# Shaping an antibody against an ACT domain-containing protein

The target is an ACT domain-containing protein from Clostridia.

Target sequence: MAIKQLTVFIQNKKGSVASVTEILSKNNVNLRALSIAETQDFGILRIVVNDNQTAEKVLTENGYLIKNIDIVGVKIGDEPGQLTSALNVLDYAGINVEYLYAFMARTEKHAYVVLRVEENEEAECVLTNAGFKLITQADVDKL

Starting antibody Fv, with heavy (HC) and light (LC) chains each numbered sequentially: VH: QVQLVESGGGVVQPGGSLRLSCAASGFTFNRANMHWVRQVPGKGLEWVAIINDGAGIKYYADSVQGRFTISRDNSKKTLFLRMNSLRAEDTAVYYCAKFDYRTLTILYWGQGTLVTVSS VL: DIQMTQSPSTLSASVGDRVTITCRASQGVGSYLAWYQQKPGKAPKLLIYKASTLQSGVPSRFSGSGSGTEFTLTITSLQPEDFATYYCQQSYNITTFGQGTKVEIK

Modelled complex:
């Protein structure tokens, strides 16, 4: 069960990320997770939010180029090495993780991570059959 | 070459306890997610429990939650199931089972060990 | 949990018959569906994985099809050794099994 990531293309200059986060904040959209990658020419801001429809609307209205993708979210429990174990079982199955990032909020017992993979359902199958719990979009909305 | 051999089944009274063992060989045990699956004689298959490769994740069917404990000893290549507060409905053949990353299924099964809960 | 429902529960057939068994999932499982054969006193044996891929050593008279919530196992020319119980299993989420379909000689 994949969750939504918004990919926001930004100019690689001062205040670009802050401007995006300010627009989201002013429109009552909570950032759940965020990661940035950049080239010499532009930045790629990847976000998970509690209200994708509003986020896409307001960022588009402010001139940002947006791409939606589905991404795998996984709950990492309170035992040491659980993230390593999740990555190891994906590796044992021959699944390449293109990138990952963590949610900003966590509980005392749990952290949440998103993973970009080629085939979401395959990764979901491997993770669940290793005992990991996946994150739904409903879970993201409630955090 | 993958071999799973269960042991420890037998007859036990309601409320009693029993510990099942599964000896594993022919694969890298400490990388394997291991399962217990049971089958009441003449009935269908019921998944019981999973333990991941590092023993940090354990998950149980609702029917056994709080009564059964899955565990493993990676140095001895052995999977365990401790069953407490046994009930008549726990009577079954218990299979040790290995998840296979290539097929994304439970590919390898032991021969099973019978547990009978009877007065 | 994803519930798996097989039909029929019991099927009577003759050698040479074409047999079809259906498995329905309570929610989508993609193609992560397996079929097993089990004979009395034996552990289940994998026939089909990923809905339609034949496991090594399984005769070509066995085939699987379907995706999402509806899946079918077909035996195109039933042989004496095929009288057994057949189970579907999903592995998209926590593993669950269908209740089984017993194929009996008529």
């Amino acid at each position: 069960m994949a969750i939504k990531q918004l990919t926001v293309f930004i100019q690689n200059k001062k205040g670009s990320v802050a401007s995006v986060t300010e627009i989201l904040s002013k429109n009552n959209v909570n950032l759940r997770a965020l990661s940035i990658a950049e080239t010499q020419d532009f930045g790629i801001l990847r976000i998970v939010v509690n209200d994708n429809q509003t986020a896409e609307k307001v960022l588009t209205e402010n001139g940002y180029l947006i791409k939606n993708i589905d991404i795998v979210g996984v709950k990492i429990g309170d035992e040491p090495g659980q993230l390593t174990s999740a990555l190891n079982v994906l590796d044992y199955a021959g699944i390449n993780v293109e990138y990952l990032y963590a949610f900003m909020a966590r509980t005392e017992k749990h952290a949440y991570v998103v993973l970009r993979v080629e085939e979401n359902e395959e990764a979901e199958c491997v993770l669940t059959n290793a005992g990991f719990k996946l994150i739904t979009q409903a879970d993201v909305d409630k955090l | 070459q993958v071999q799973l051999v269960e042991s420890g089944g037998g007859v036990v009274q309601p409320g009693g306890s029993l510990r099942l063992s599964c000896a594993a060989s022919g694969f890298t045990f400490n990388r394997a997610n291991m399962h217990w699956v049971r089958q009441v004689p003449g009935k269908g298959l019921e998944w019981v429990a999973i333990i991941n490769d590092g023993a940090g994740i354990k998950y149980y069917a609702d029917s056994v939650q709080g009564r059964f404990t899955i565990s493993r000893d990676n140095s001895k290549k052995t999977l365990f199931l401790r069953m407490n507060s046994l009930r008549a409905e726990d009577t079954a053949v218990y299979y040790c089972a290995k998840f296979d990353y290539r097929t994304l299924t439970i590919l390898y099964w032991g021969q099973g060990t019978l547990v009978t809960v009877s007065s | 949990d994803i519930q798996m429902t097989q039909s029929p529960s019991t099927l009577s057939a003759s050698v040479g018959d074409r047999v079809t068994i259906t498995c329905r999932a309570s929610q989508g499982v993609g193609s992560y569906l397996a079929w097993y054969q089990q004979k009395p006193g034996k552990a289940p044996k994998l026939l089909i994985y990923k809905a339609s891929t034949l496991q090594s050593g399984v005769p070509s008279r066995f085939s699987g099809s379907g995706s999402g919530t509806e899946f079918t196992l077909t035996i195109t020319s039933l042989q004496p050794e095929d009288f057994a119980t057949y189970y579907c299993q999903q592995s998209y989420n926590i593993t669950t099994f269908g209740q089984g379909t017993k194929v009996e000689i008529k």

Every effect here comes from comparing predicted complexes, so structures and outcomes alike are computed rather than measured.

## The CDR3 loops

What is LC I94G likely to do to binding?

It likely enhances it. In CDR-L3, LC Ile94 only grazes target Thr128, whereas glycine hydrogen-bonds to it through the backbone, perhaps because the loop can approach more closely without isoleucine's branch. HC Leu104 also gains contact with target Glu122, while LC Tyr92 loses a hydrogen bond to target Met1. This design becomes the template, the best so far, on which further swaps are made.

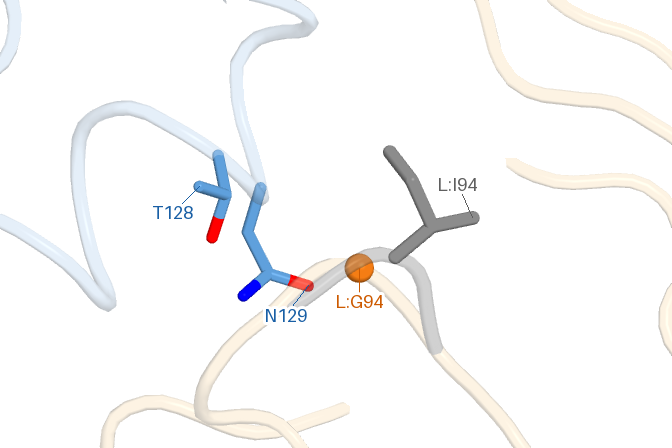
LC I94G beside target Thr128 and Asn129, with the old side chain gray, the new one orange and target residues blue. Each close-up shows one of several predicted models, with close polar atoms joined by dashes; the text counts only contacts that most of the models share.

Should HC Y101V and LC G94H go forward together?

No; they are predicted to undermine binding badly. In CDR-H3, valine keeps the tyrosine's contacts with target Tyr92 and Ala93 but no longer reaches Val89. LC His94 adds contacts with target Thr128 and Asn129, yet the pair still loses. The missing aromatic ring is a plausible cause, though neither swap is tested alone.

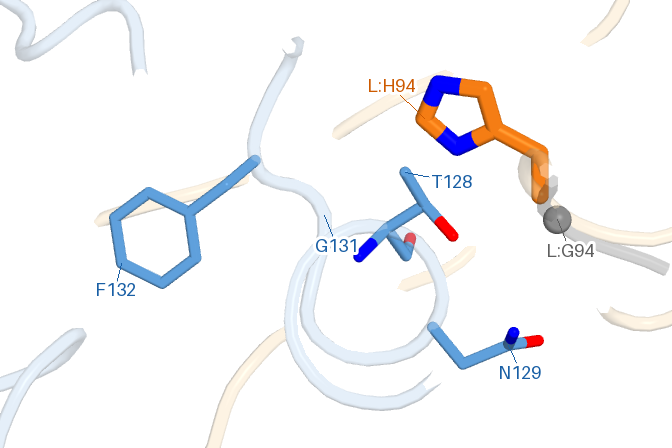
LC G94H with target Thr128, Asn129, Gly131 and Phe132.

## CDR-H1, CDR-H2 and the light-chain contacts

Does HC R31K compromise binding relative to the template?

No, predicted binding is about level. In CDR-H1, lysine rests against target Tyr92 as arginine does, consistent with both being long and positively charged. The template keeps arginine.

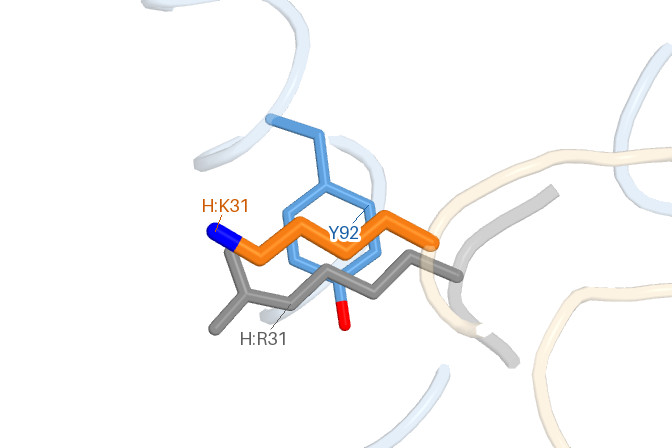
HC R31K beside target Tyr92.

Is HC G54D tolerated without loss of affinity?

No, predicted affinity falls sharply. HC Gly54 in CDR-H2 has no stable target contact, and the variant cannot be placed reliably, so contacts do not explain the loss. The loop may need glycine's flexibility or small size.

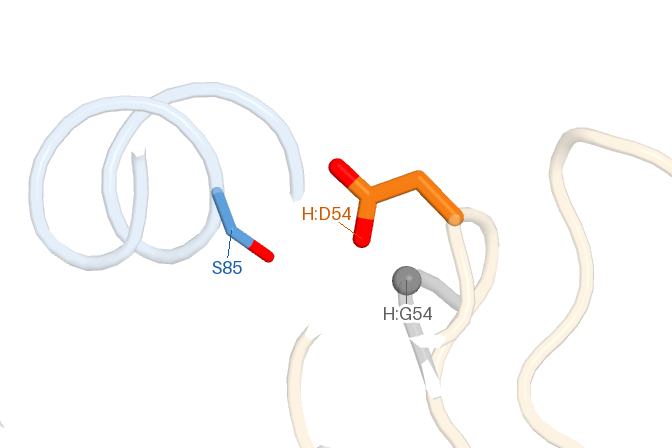
HC G54D with target Ser85.

Would you expect HC R31Y and D53Y, with LC Y32N and S91L, to improve, impair or maintain binding?

They likely impair it severely, and no dependable complex emerges. In the template, HC Arg31 lies against target Tyr92, and HC Asp53 hydrogen-bonds to target Ser85. LC Tyr32 in CDR-L1 covers target Glu121, Glu122 and Cys125, while the backbone of LC Ser91 bonds to target Asn129. With all these sites altered, no single swap can be blamed.

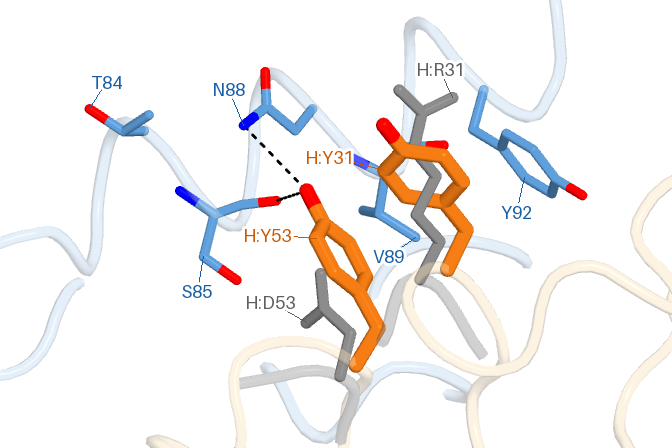
HC D53Y and R31Y with target Ser85, Asn88, Val89 and Tyr92.

A quick check on HC R31Y and N33D plus LC Y32R and Y92M: gain, loss or wash?

A large predicted loss, with no trustworthy binding mode. HC Asn33 ordinarily bonds to the backbone of target Asn129, and both LC tyrosines lie against target glutamates, with LC Tyr92 hydrogen-bonding to Glu124. Methionine lacks the hydroxyl for such a bond, one of several possible costs.

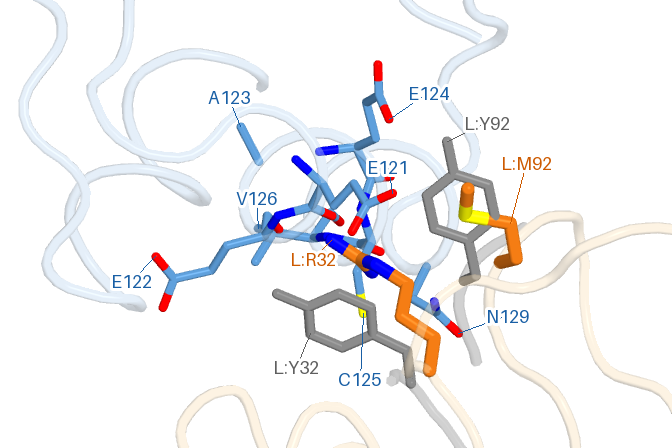
LC Y92M and Y32R, overlaid on the template's pose, with target Glu121, Glu122, Glu124 and Cys125.

What are HC D53P, I57S and Y101L, together with LC G94D, likely to do to binding?

They likely diminish it greatly, and the variant's placement is uncertain. In the template, HC Ile57 sits against target Gly131 and Phe132, and HC Tyr101 against target Val89, Tyr92 and Ala93. Smaller side chains may weaken both patches, while proline and aspartate could disturb the bonds to target Ser85 and Thr128, respectively.

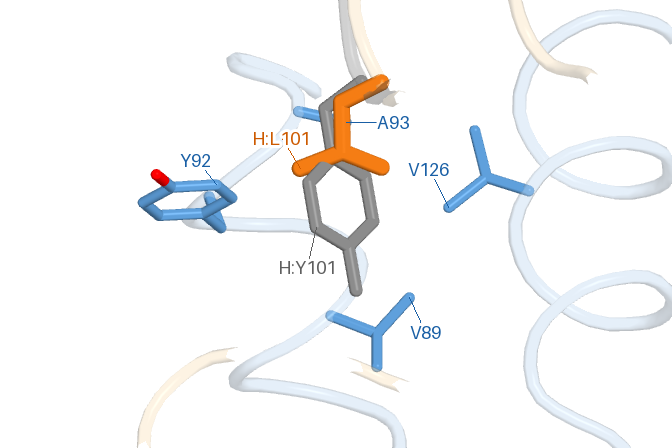
HC Y101L with target Val89, Tyr92, Ala93 and Val126.

Should HC N52S go into affinity maturation?

It is optional; modelled binding seems unaffected. In CDR-H2, asparagine leans on target Ala130, whereas the shorter serine only brushes Ser85 and Ala130. That packing apparently matters little, or is offset by hydrogen bonds gained in CDR-L3. The template stays unchanged.

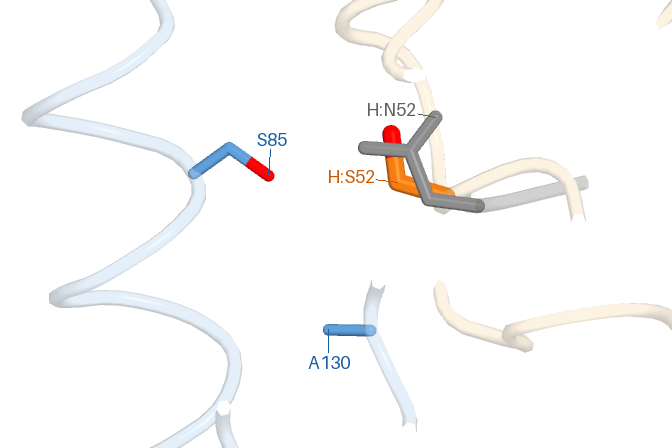
HC N52S with target Ser85 and Ala130.

Does HC G56L with LC S91D compromise binding?

Yes, heavily, according to the prediction, which finds no convincing complex. HC Gly56 skims target Glu79 and Gln82, and LC Ser91 bonds through its backbone to target Asn129. Leucine may suit that polar edge poorly, or aspartate may be repelled by the target's nearby glutamates.

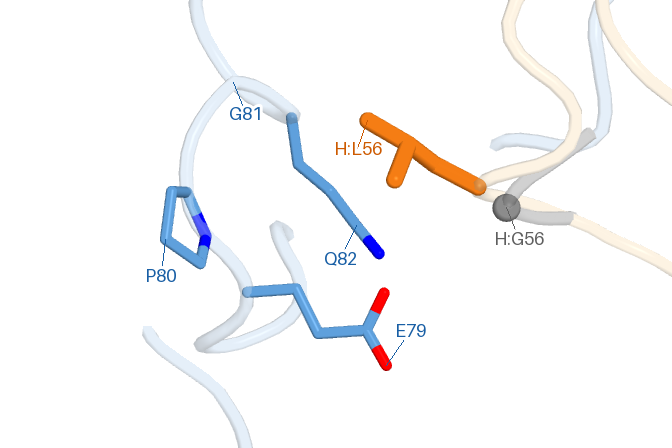
HC G56L with target Glu79, Pro80, Gly81 and Gln82.

Are HC N33G and Y101S, with LC S91R and Y92I, tolerated without loss of affinity?

No, expected affinity drops steeply, and the new contacts cannot be read reliably. The round removes two packing rings and the HC Asn33 side chain that bonds to target Asn129. It also puts a bulky arginine beside that same target residue. Any of these could contribute.

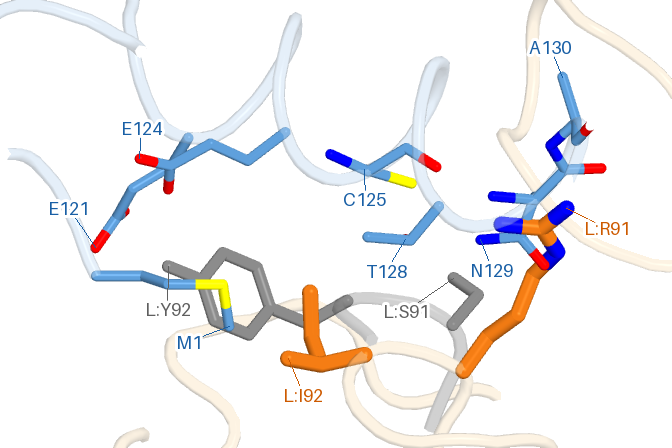
LC Y92I and S91R, overlaid on the template's pose, with target Met1, Glu121, Glu124, Thr128 and Asn129.

## CDR-H2 and the base of CDR-H3

Do you estimate that HC I57V with HC L107D improves, impairs or maintains binding?

The pair likely improves it. Valine keeps the contact with target Phe132 and trades Gly131 for Gln82, while HC position 107 has no lasting target contact before or after. Elsewhere, HC Tyr101 takes over from HC Asn33 in bonding to the backbone of target Asn129 and touching Ala130, and HC Arg31 loosens from target Tyr92. The gain may come from this resettling, but neither swap can claim it alone. Both enter the template.

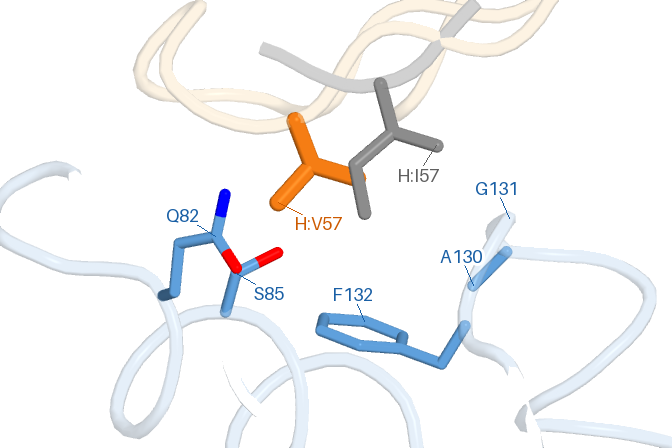
HC I57V with target Gln82, Gly131 and Phe132.

## CDR-L1 and CDR-L3

LC Y32R by itself: gain, loss or wash?

A large computed loss, with no credible docked arrangement. LC Tyr32 lies against target Glu121 and Cys125. Although arginine looks like a natural partner for glutamate, the result suggests that the ring's fit on this helix matters more than an opposite charge.

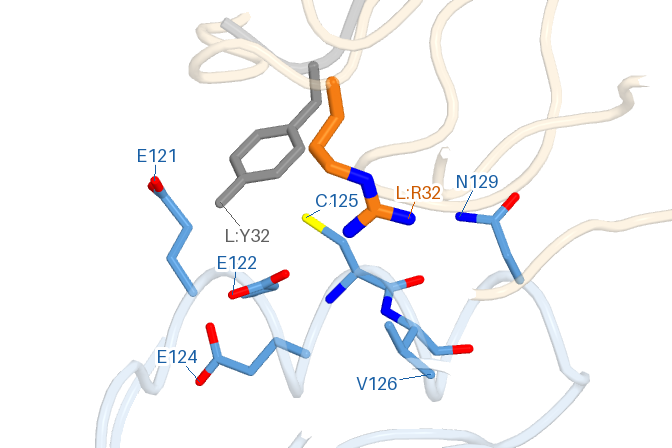
LC Y32R, overlaid on the template's pose, with target Glu121, Glu122, Glu124 and Cys125.

What are LC S91K and Y92P likely to do to binding?

They likely weaken it drastically, leaving the complex unresolved. Proline removes the ring that meets target Glu121 and restricts the backbone next to LC Ser91, which bonds to target Asn129. Lysine may also crowd that site.

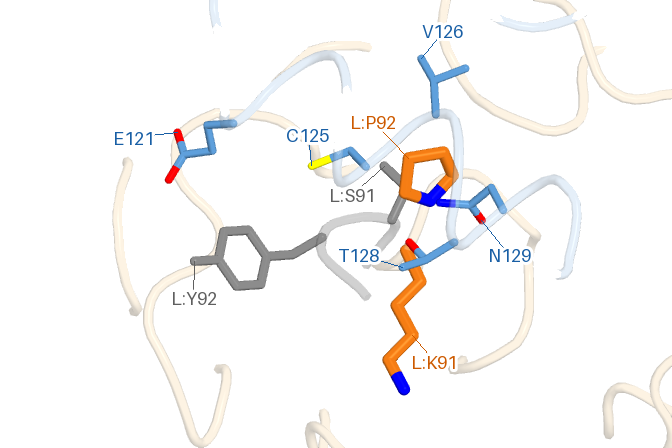
LC Y92P and S91K, overlaid on the template's pose, with target Glu121, Cys125, Thr128 and Asn129.

## The heavy-chain edge of the interface

Should HC R31K, N52S, G56N and Y59S be carried forward?

Yes; together they are predicted to boost binding, and all four join the template. HC Asn56 keeps glycine's backbone bond to target Gln82 and adds hydrogen bonds to target Ser85 and the backbone of Pro80 and Gly81. An amide suits such a site because it both donates and accepts hydrogen bonds.

The other swaps shed contacts: HC Lys31 has no steady partner, HC Ser52 gives up a bond to target Ser85, and HC Ser59 loses target Lys133 while keeping Gly131. Since R31K and N52S are each neutral on an earlier template, G56N is a plausible source of the gain, but no round isolates it.

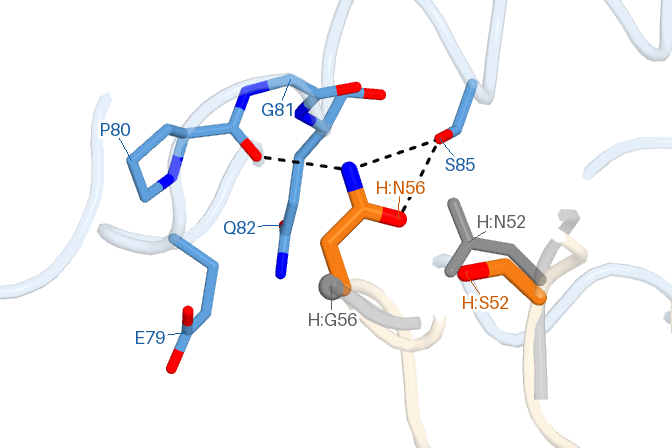
HC G56N and N52S with target Pro80, Gly81, Gln82 and Ser85.

## Around target Asn129

Does LC S91Q compromise binding relative to the template?

Yes, predicted binding is far worse. Glutamine keeps the backbone bond to target Asn129 and adds side-chain packing there. However, HC Tyr101 loses both its bond and its packing with that residue, and HC Ser59 leaves target Gly131. HC Asn33 and Ile50 regain contacts with target Asn129 without rescuing the design. The larger side chain probably disrupts a better arrangement.

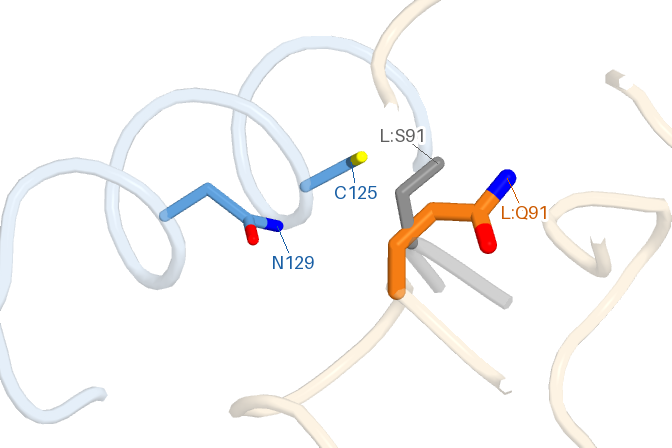
LC S91Q with target Cys125 and Asn129.

Can the template take HC F99V, D100P and R102K, with LC S91L, without losing affinity?

No, the computed loss is large, and no reliable complex forms. In the template, HC Phe99 and LC Ser91 meet target Asn129. HC Arg102 lies against target Tyr92 and bonds to its backbone, while HC Asp100 hardly reaches it. A lost ring, a proline-constrained loop or crowding by leucine could each contribute.

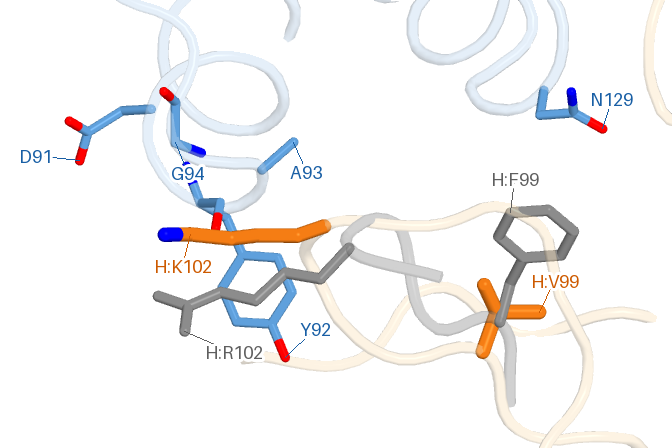
HC R102K and F99V, overlaid on the template's pose, with target Tyr92, Ala93 and Asn129.

## The whole interface

The best design comes from round 14 and is predicted to bind far better than the start. It carries LC I94G and HC R31K, N52S, G56N, I57V, Y59S and L107D.

Final sequence: VH: QVQLVESGGGVVQPGGSLRLSCAASGFTFNKANMHWVRQVPGKGLEWVAIISDGANVKSYADSVQGRFTISRDNSKKTLFLRMNSLRAEDTAVYYCAKFDYRTLTIDYWGQGTLVTVSS VL: DIQMTQSPSTLSASVGDRVTITCRASQGVGSYLAWYQQKPGKAPKLLIYKASTLQSGVPSRFSGSGSGTEFTLTITSLQPEDFATYYCQQSYNGTTFGQGTKVEIK

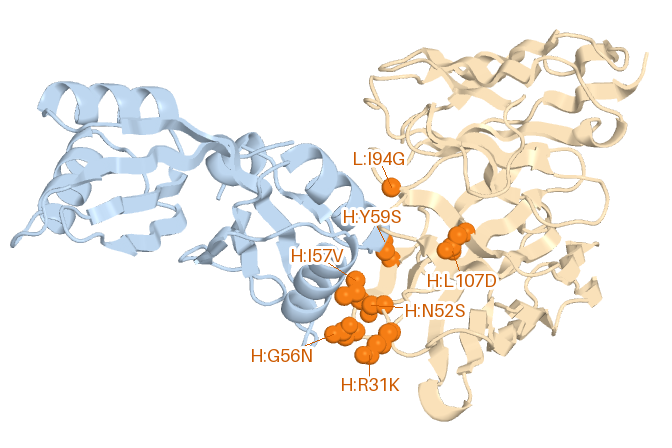
The final complex, with the target pale blue, the binder pale orange and side chains that differ from the start as orange spheres.

The predictions favor a binder that surrounds target Asn129. HC Phe99 and Tyr101 supply aromatic packing, and the tyrosine also bonds to its backbone and reaches target Val89 and Tyr92. Small residues at LC 91 and 94 offer backbone hydrogen bonds, joined by a side-chain bond from LC Thr95. Along the same target helix, LC Tyr32 and Tyr92 cover Glu121, HC Leu104 meets Cys125 and Val126, and LC Lys50 forms a salt bridge with Glu122.

Around this core, the favored design has an amide at HC 56 for target Pro80 to Ser85, a compact hydrophobic residue at HC 57 for target Phe132, and HC Arg102 against target Tyr92. HC 31 and 52 tolerate conservative swaps.

The predictions argue against aspartate at HC 54, arginine at LC 32 and larger side chains at LC 91. Replacing HC Tyr101 or LC Tyr92 also looks risky, although that evidence comes only from combined swaps.